Designing a minibinder against xanthoxin dehydrogenase

The surface in question on xanthoxin dehydrogenase, an enzyme of flowering plants, was made of a beta strand and the helix lying beside it. A 64-residue minibinder covered it by pairing its first strand with the target's and resting its own helix against the target's helix.

Target sequence: MRVNARGVAVCVKQVARKMVELGTRGSIICNASASAGKASQNWTDYGMSKWAVLGLMRSASLQLGKHGIRVNSVSPAVVLTPFLAKYGILTAADVDTYIGPYTSLKGETLTAENVADAVAFLASDEAAFVTGVDLAVDGGMIAEPFDLSN

Starting binder: MSKKDEPEVQVILNTEDDEEFIEITYSKNGKSVSYKLPLEEIDKIEEVIEELEEEMEEELEEEQ

Binder residues V9, V11 and L13 made backbone hydrogen bonds along the target strand from R25 to N31. On the binder helix, I42, I45, E46 and I49 met the target between C11 and L22. Every structure and every effect on binding described here was computed, not measured. Each candidate was made from, and compared with, the template, meaning the best design up to that point. All replacements are in the binder.

1. L13I/E23L left predicted binding about the same, and the template was kept. Isoleucine preserved the leucine's backbone hydrogen bonds and its packing against target C11 and C30, and added target V12. Binder position 23 had no lasting contact with the target in either form.

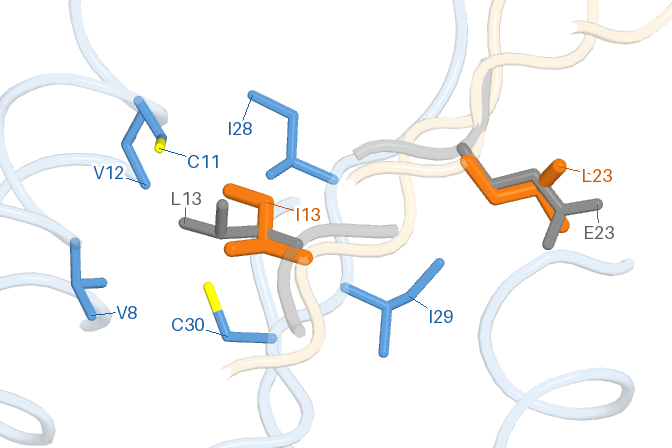
L13I/E23L near target C11, V12 and C30, with old side chains in gray, new ones in orange and target residues in blue. Throughout, dashed lines are the polar contacts of just the one model drawn; some don't hold up in repeat predictions, and the text doesn't count them.

2. V9W/I45V was predicted to bind worse. Tryptophan kept the valine's contacts with target M19 and T24, reached target L22 and hydrogen-bonded to T24. The shorter V45 only grazed target V15, where isoleucine had packed. Either that looser fit or the bulk of the indole may have outweighed the gains.

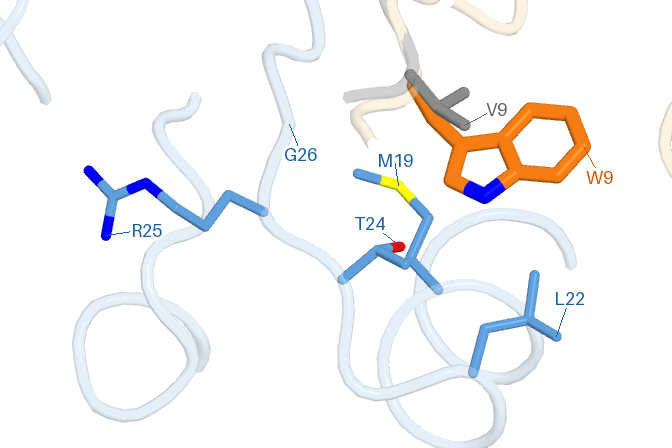
V9W beside target M19, L22 and T24.

3. With V9W/Q10K, computed binding went down. The tryptophan sat as before, and K10 added a hydrogen bond to the backbone of target A123, but binder I49 lost target L22. Both tryptophan candidates had fallen short, suggesting that the ring was too large for this spot.

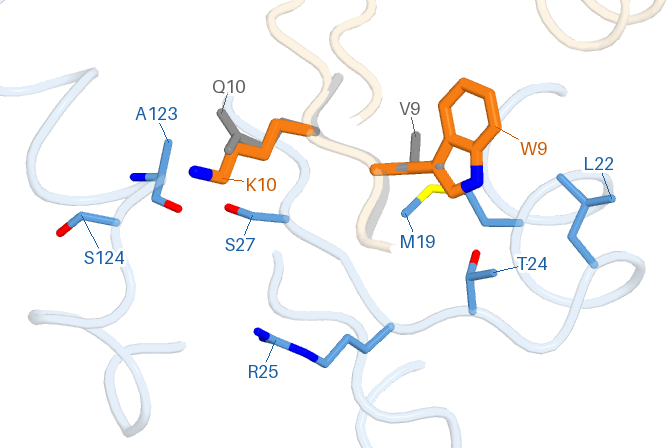
V9W/Q10K with target M19, L22, T24 and A123.

4. D43E/E46P made little difference to predicted binding and was not adopted. Binder position 43 still only brushed target Q14. Proline kept the contact with target K18 and removed a negative charge near target E21, a relief perhaps offset by proline's poor fit in a helix.

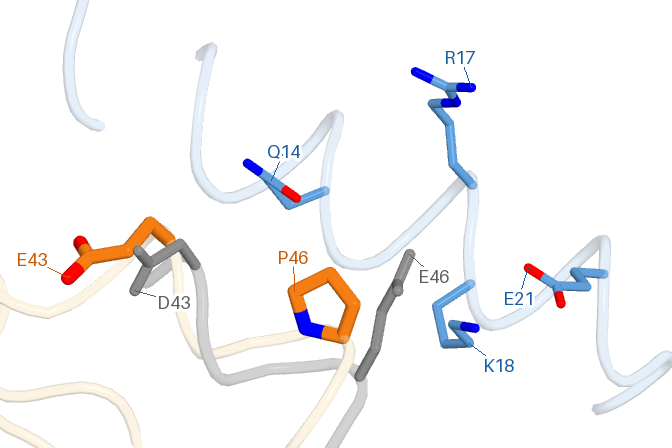
D43E/E46P facing target Q14, R17, K18 and E21.

5. Computed binding fell with E8D/T15S. Binder E8 had lain against target R25, which the shorter aspartate hardly reached. Serine, lacking threonine's methyl group, lost the contact with target V3. Both replacements gave up packing, and either could have been responsible.

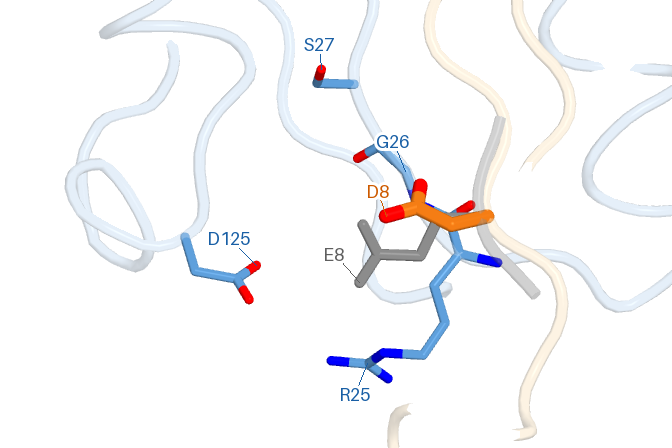
E8D near target R25, G26, S27 and D125.

6. V9A/V11I was predicted to bind worse. The strand pairing held, but alanine no longer packed against target M19 and T24. Binder I11 picked up M19 while keeping target V15, which apparently did not make up for the smaller side chain at position 9.

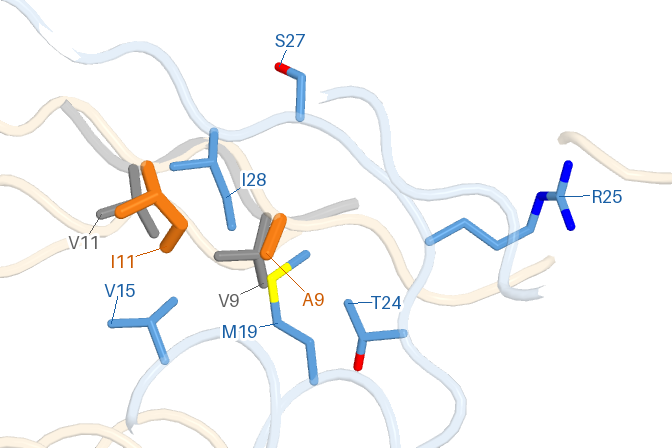
V9A/V11I among target V15, M19, T24 and I28.

7. With L39F/I45V, computed binding went up, and this candidate became the template. The phenylalanine traded leucine's contact with target V3 for a light touch on target G7, V8 and C11. Binder V45 packed against target Q14 as well as V15, unlike in candidate 2. Binder T15 also gained a hydrogen bond to the backbone of target N31, and binder P7 and I22 met target T24 and C11, respectively. The gain may have come from a general resettling, and neither replacement could be credited alone.

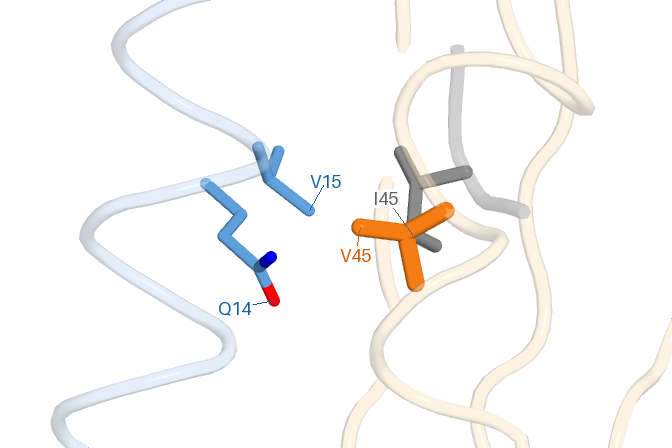
I45V beside target Q14 and V15.

8. E46R/I49V lowered computed binding. In the template, binder E46 formed a salt bridge with target R17 and packed against target Q14 and K18. Arginine swapped these for a salt bridge with target E21, while valine left target V15 and K18 for L22. A positive charge near R17 and K18, or the thinner packing, could explain the drop.

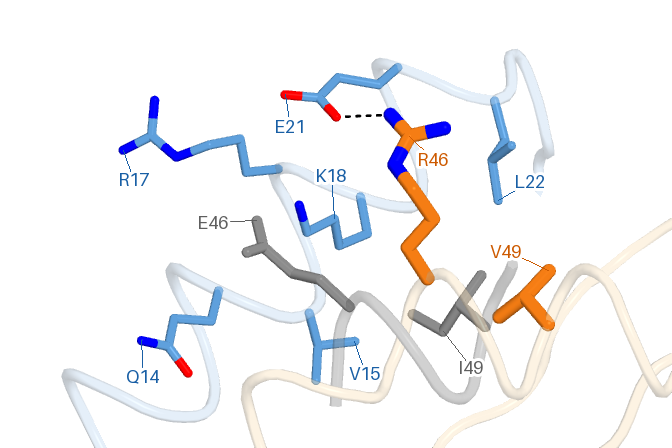
E46R/I49V opposite target V15, R17, K18, E21 and L22.

9. V11D/E53F was predicted to bind far worse. The binder took a different pose, in which D11 had lost the valine's strand pairing and its packing against target V15 and I28. Binder F53, previously a glutamate grazing target L22, now covered target K18, M19, L22 and T24. Burying a carboxylate among nonpolar side chains is costly, which probably drove the move.

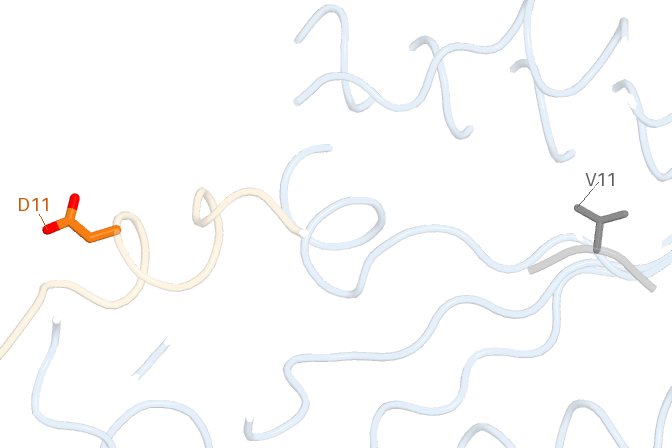
V11D, with the old binder laid onto the new pose and no target residue close enough to draw.

10. Computed binding dropped sharply with I12K/E53D. Lysine still lay against target V119, and binder position 53 still only skimmed target L22. Binder E16 lost target S33, and binder V45 lost target Q14. These small shifts did not explain so large a fall, though a charged residue is plausibly a poor partner for the nonpolar V119.

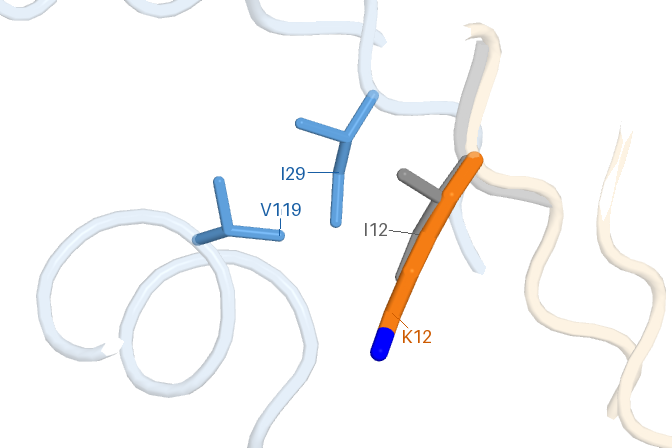
I12K next to target I29 and V119.

11. F39I/I49V was predicted to bind worse. Isoleucine packed against target V3, as the original leucine had, leaving the phenylalanine's place near target G7, V8 and C11. Binder V49 held target K18 but lost V15. That loss had also occurred in candidate 8, hinting that position 49 needed isoleucine's reach.

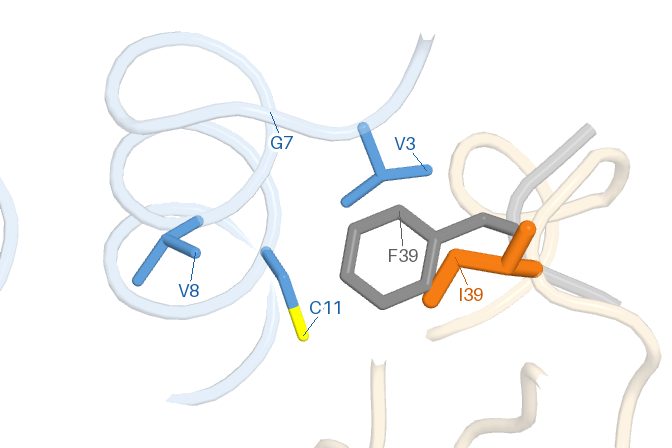
F39I near target V3, G7, V8 and C11.

12. E8D/V9K sent computed binding far down. No reliable pose emerged, so there were no new contacts to read. Binder E8 had rested on target R25, and binder V9 on target M19 and T24. Since E8D had been part of a milder loss in candidate 5, the charge at the nonpolar position 9 was the likelier culprit.

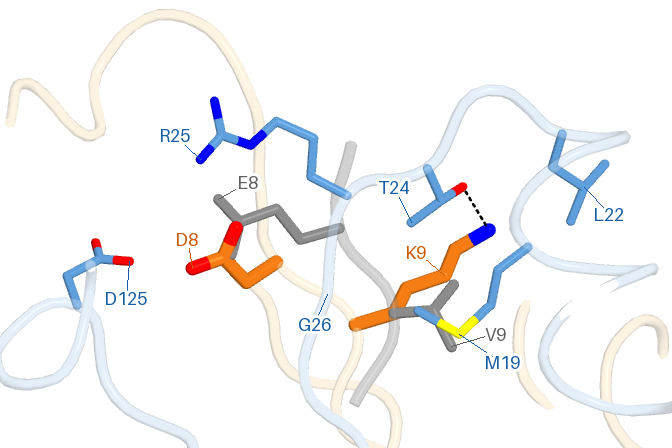
E8D/V9K with target M19, T24, R25 and D125.

13. Predicted binding held about level with F39S/E50Q, and the template stayed. Serine left the phenylalanine's spot and only brushed target M1 and V3, while binder I42 shifted from target V10 to G7. Glutamine turned a salt bridge with target K18 into a hydrogen bond and removed a like charge near target E21. Neither the ring nor that salt bridge seemed essential.

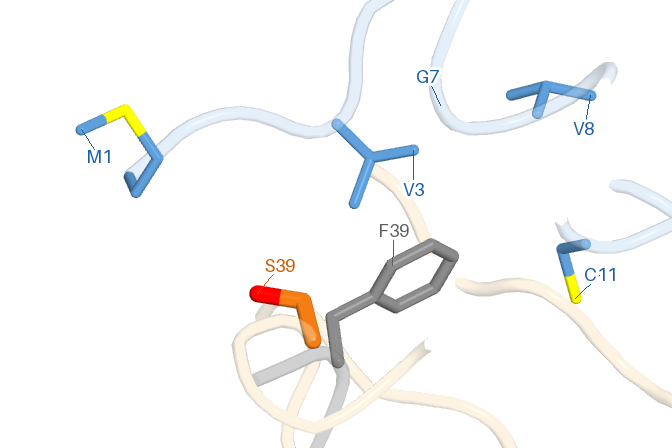
F39S near target M1, V3, G7, V8 and C11.

14. L13V/I22K was predicted to bind far worse. The binder could not be placed with confidence. In the template, binder L13 and I22 both packed against target C11, and L13 also against target C30. Shrinking one and charging the other probably spoiled this nonpolar cluster, or the binder's own fold.

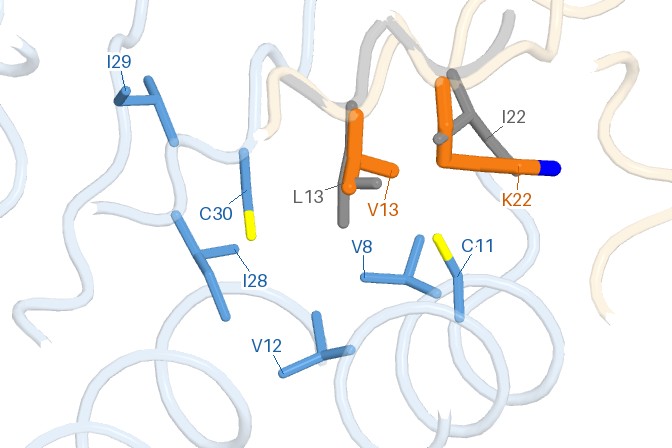
L13V/I22K with target V8, C11, V12 and C30.

15. L13I/I42Y was predicted to bind better and became the template. Binder I13 kept the leucine's strand pairing and its contacts with target C11 and C30. Tyrosine retained target V10 and C11 and extended to G7, where the absence of a side chain leaves room for a ring. L13I had been part of a neutral pair in candidate 1, so the tyrosine was the likelier source of the gain, though it was never tried alone.

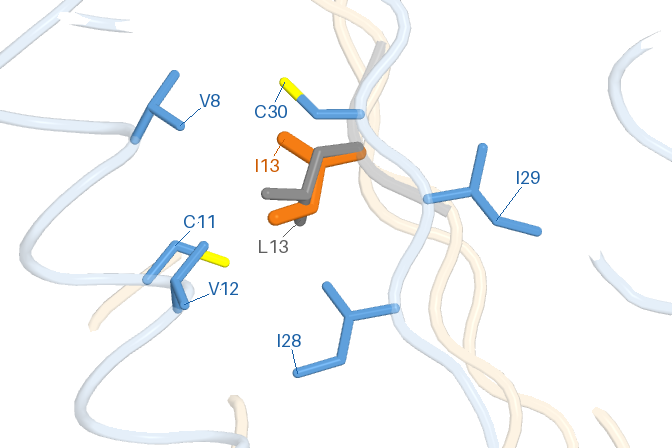
L13I among target V8, C11, V12 and C30.

16. D5N/E20P left computed binding essentially unchanged and was set aside. Both positions lay in binder loops, with no persistent target contact before or after. Binder N14 lost its hydrogen bond to target N31 at no apparent cost.

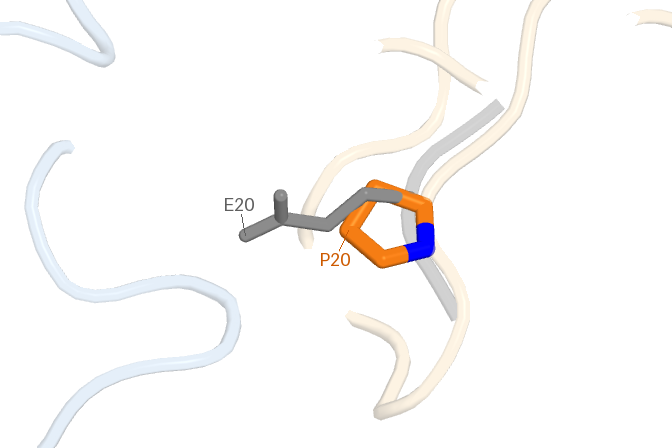
E20P, with no target residue near enough to draw.

17. With T15A/E16A, computed binding went down steeply. Yet binder A15 kept the backbone hydrogen bond to target N31, and binder A16 still touched target S33. Elsewhere, binder P7 lost target T24, V9 lost target M19 and N14 lost its bond to N31, while binder Q10 gained bonds to target S27. The original loop may have helped seat the strand, but the contacts did not clearly account for the size of the loss.

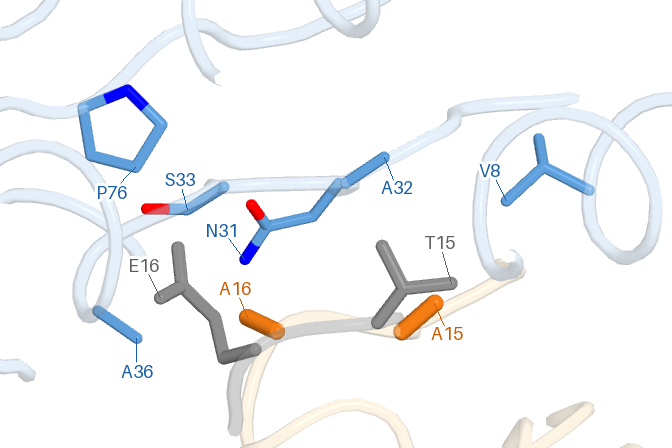
T15A/E16A beside target N31, A32 and S33.

18. D17V/E50R was predicted to bind about as well as the template, which was retained. Valine packed against target A36 and F83, which aspartate had only grazed. Arginine lost the salt bridge with target K18 and hardly touched it. A gain and a loss may have cancelled.

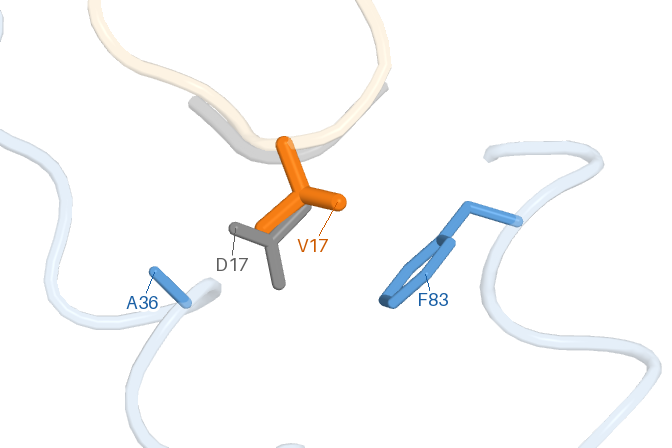
D17V next to target A36 and F83.

The best design overall was candidate 15, carrying L13I/L39F/I42Y/I45V. It was predicted to bind far better than the start, with a confidently modelled interface.

Final binder: MSKKDEPEVQVIINTEDDEEFIEITYSKNGKSVSYKLPFEEYDKVEEVIEELEEEMEEELEEEQ

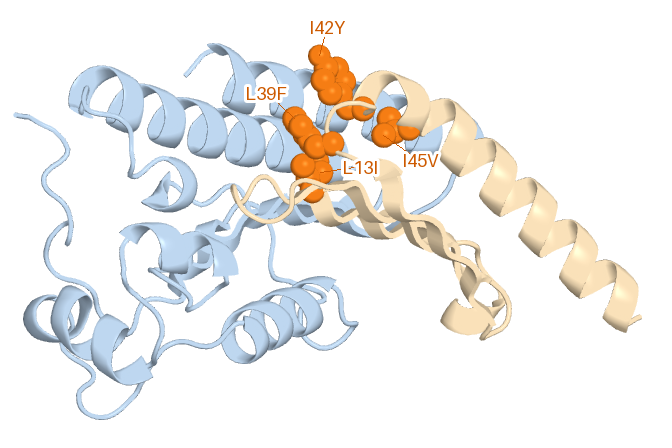
The final complex, with the target in pale blue, the binder in pale orange and the side chains that differ from the start as orange spheres.

The predictions favored a binder strand paired with target R25 to N31 and lined with medium-sized nonpolar side chains. That meant valine at 9 against target M19 and T24, valine at 11 against target V15, isoleucine at 12 against target V119, and leucine or isoleucine at 13 against target C11 and C30, supported by binder I22. They also favored keeping binder E8, T15 and E16 at the strand's ends.

Against the target helix, the favored binder had tyrosine at 42 over target G7, V10 and C11, valine at 45 against target Q14 and V15, and isoleucine at 49 reaching target V15 and K18. Glutamate at 46 suited target R17, although proline was tolerated in an earlier template. Binder F39 came with an improvement but seemed dispensable, and binder position 50 accepted varied polar residues.

Because replacements came in pairs, the warnings are inferences. The predictions argued against tryptophan or alanine at binder position 9, arginine at 46, valine at 49 and alanines at 15 and 16 together. Above all, they disfavored charge in the nonpolar core of the interface: every candidate that placed one at binder position 9, 11, 12 or 22 was predicted to bind far worse.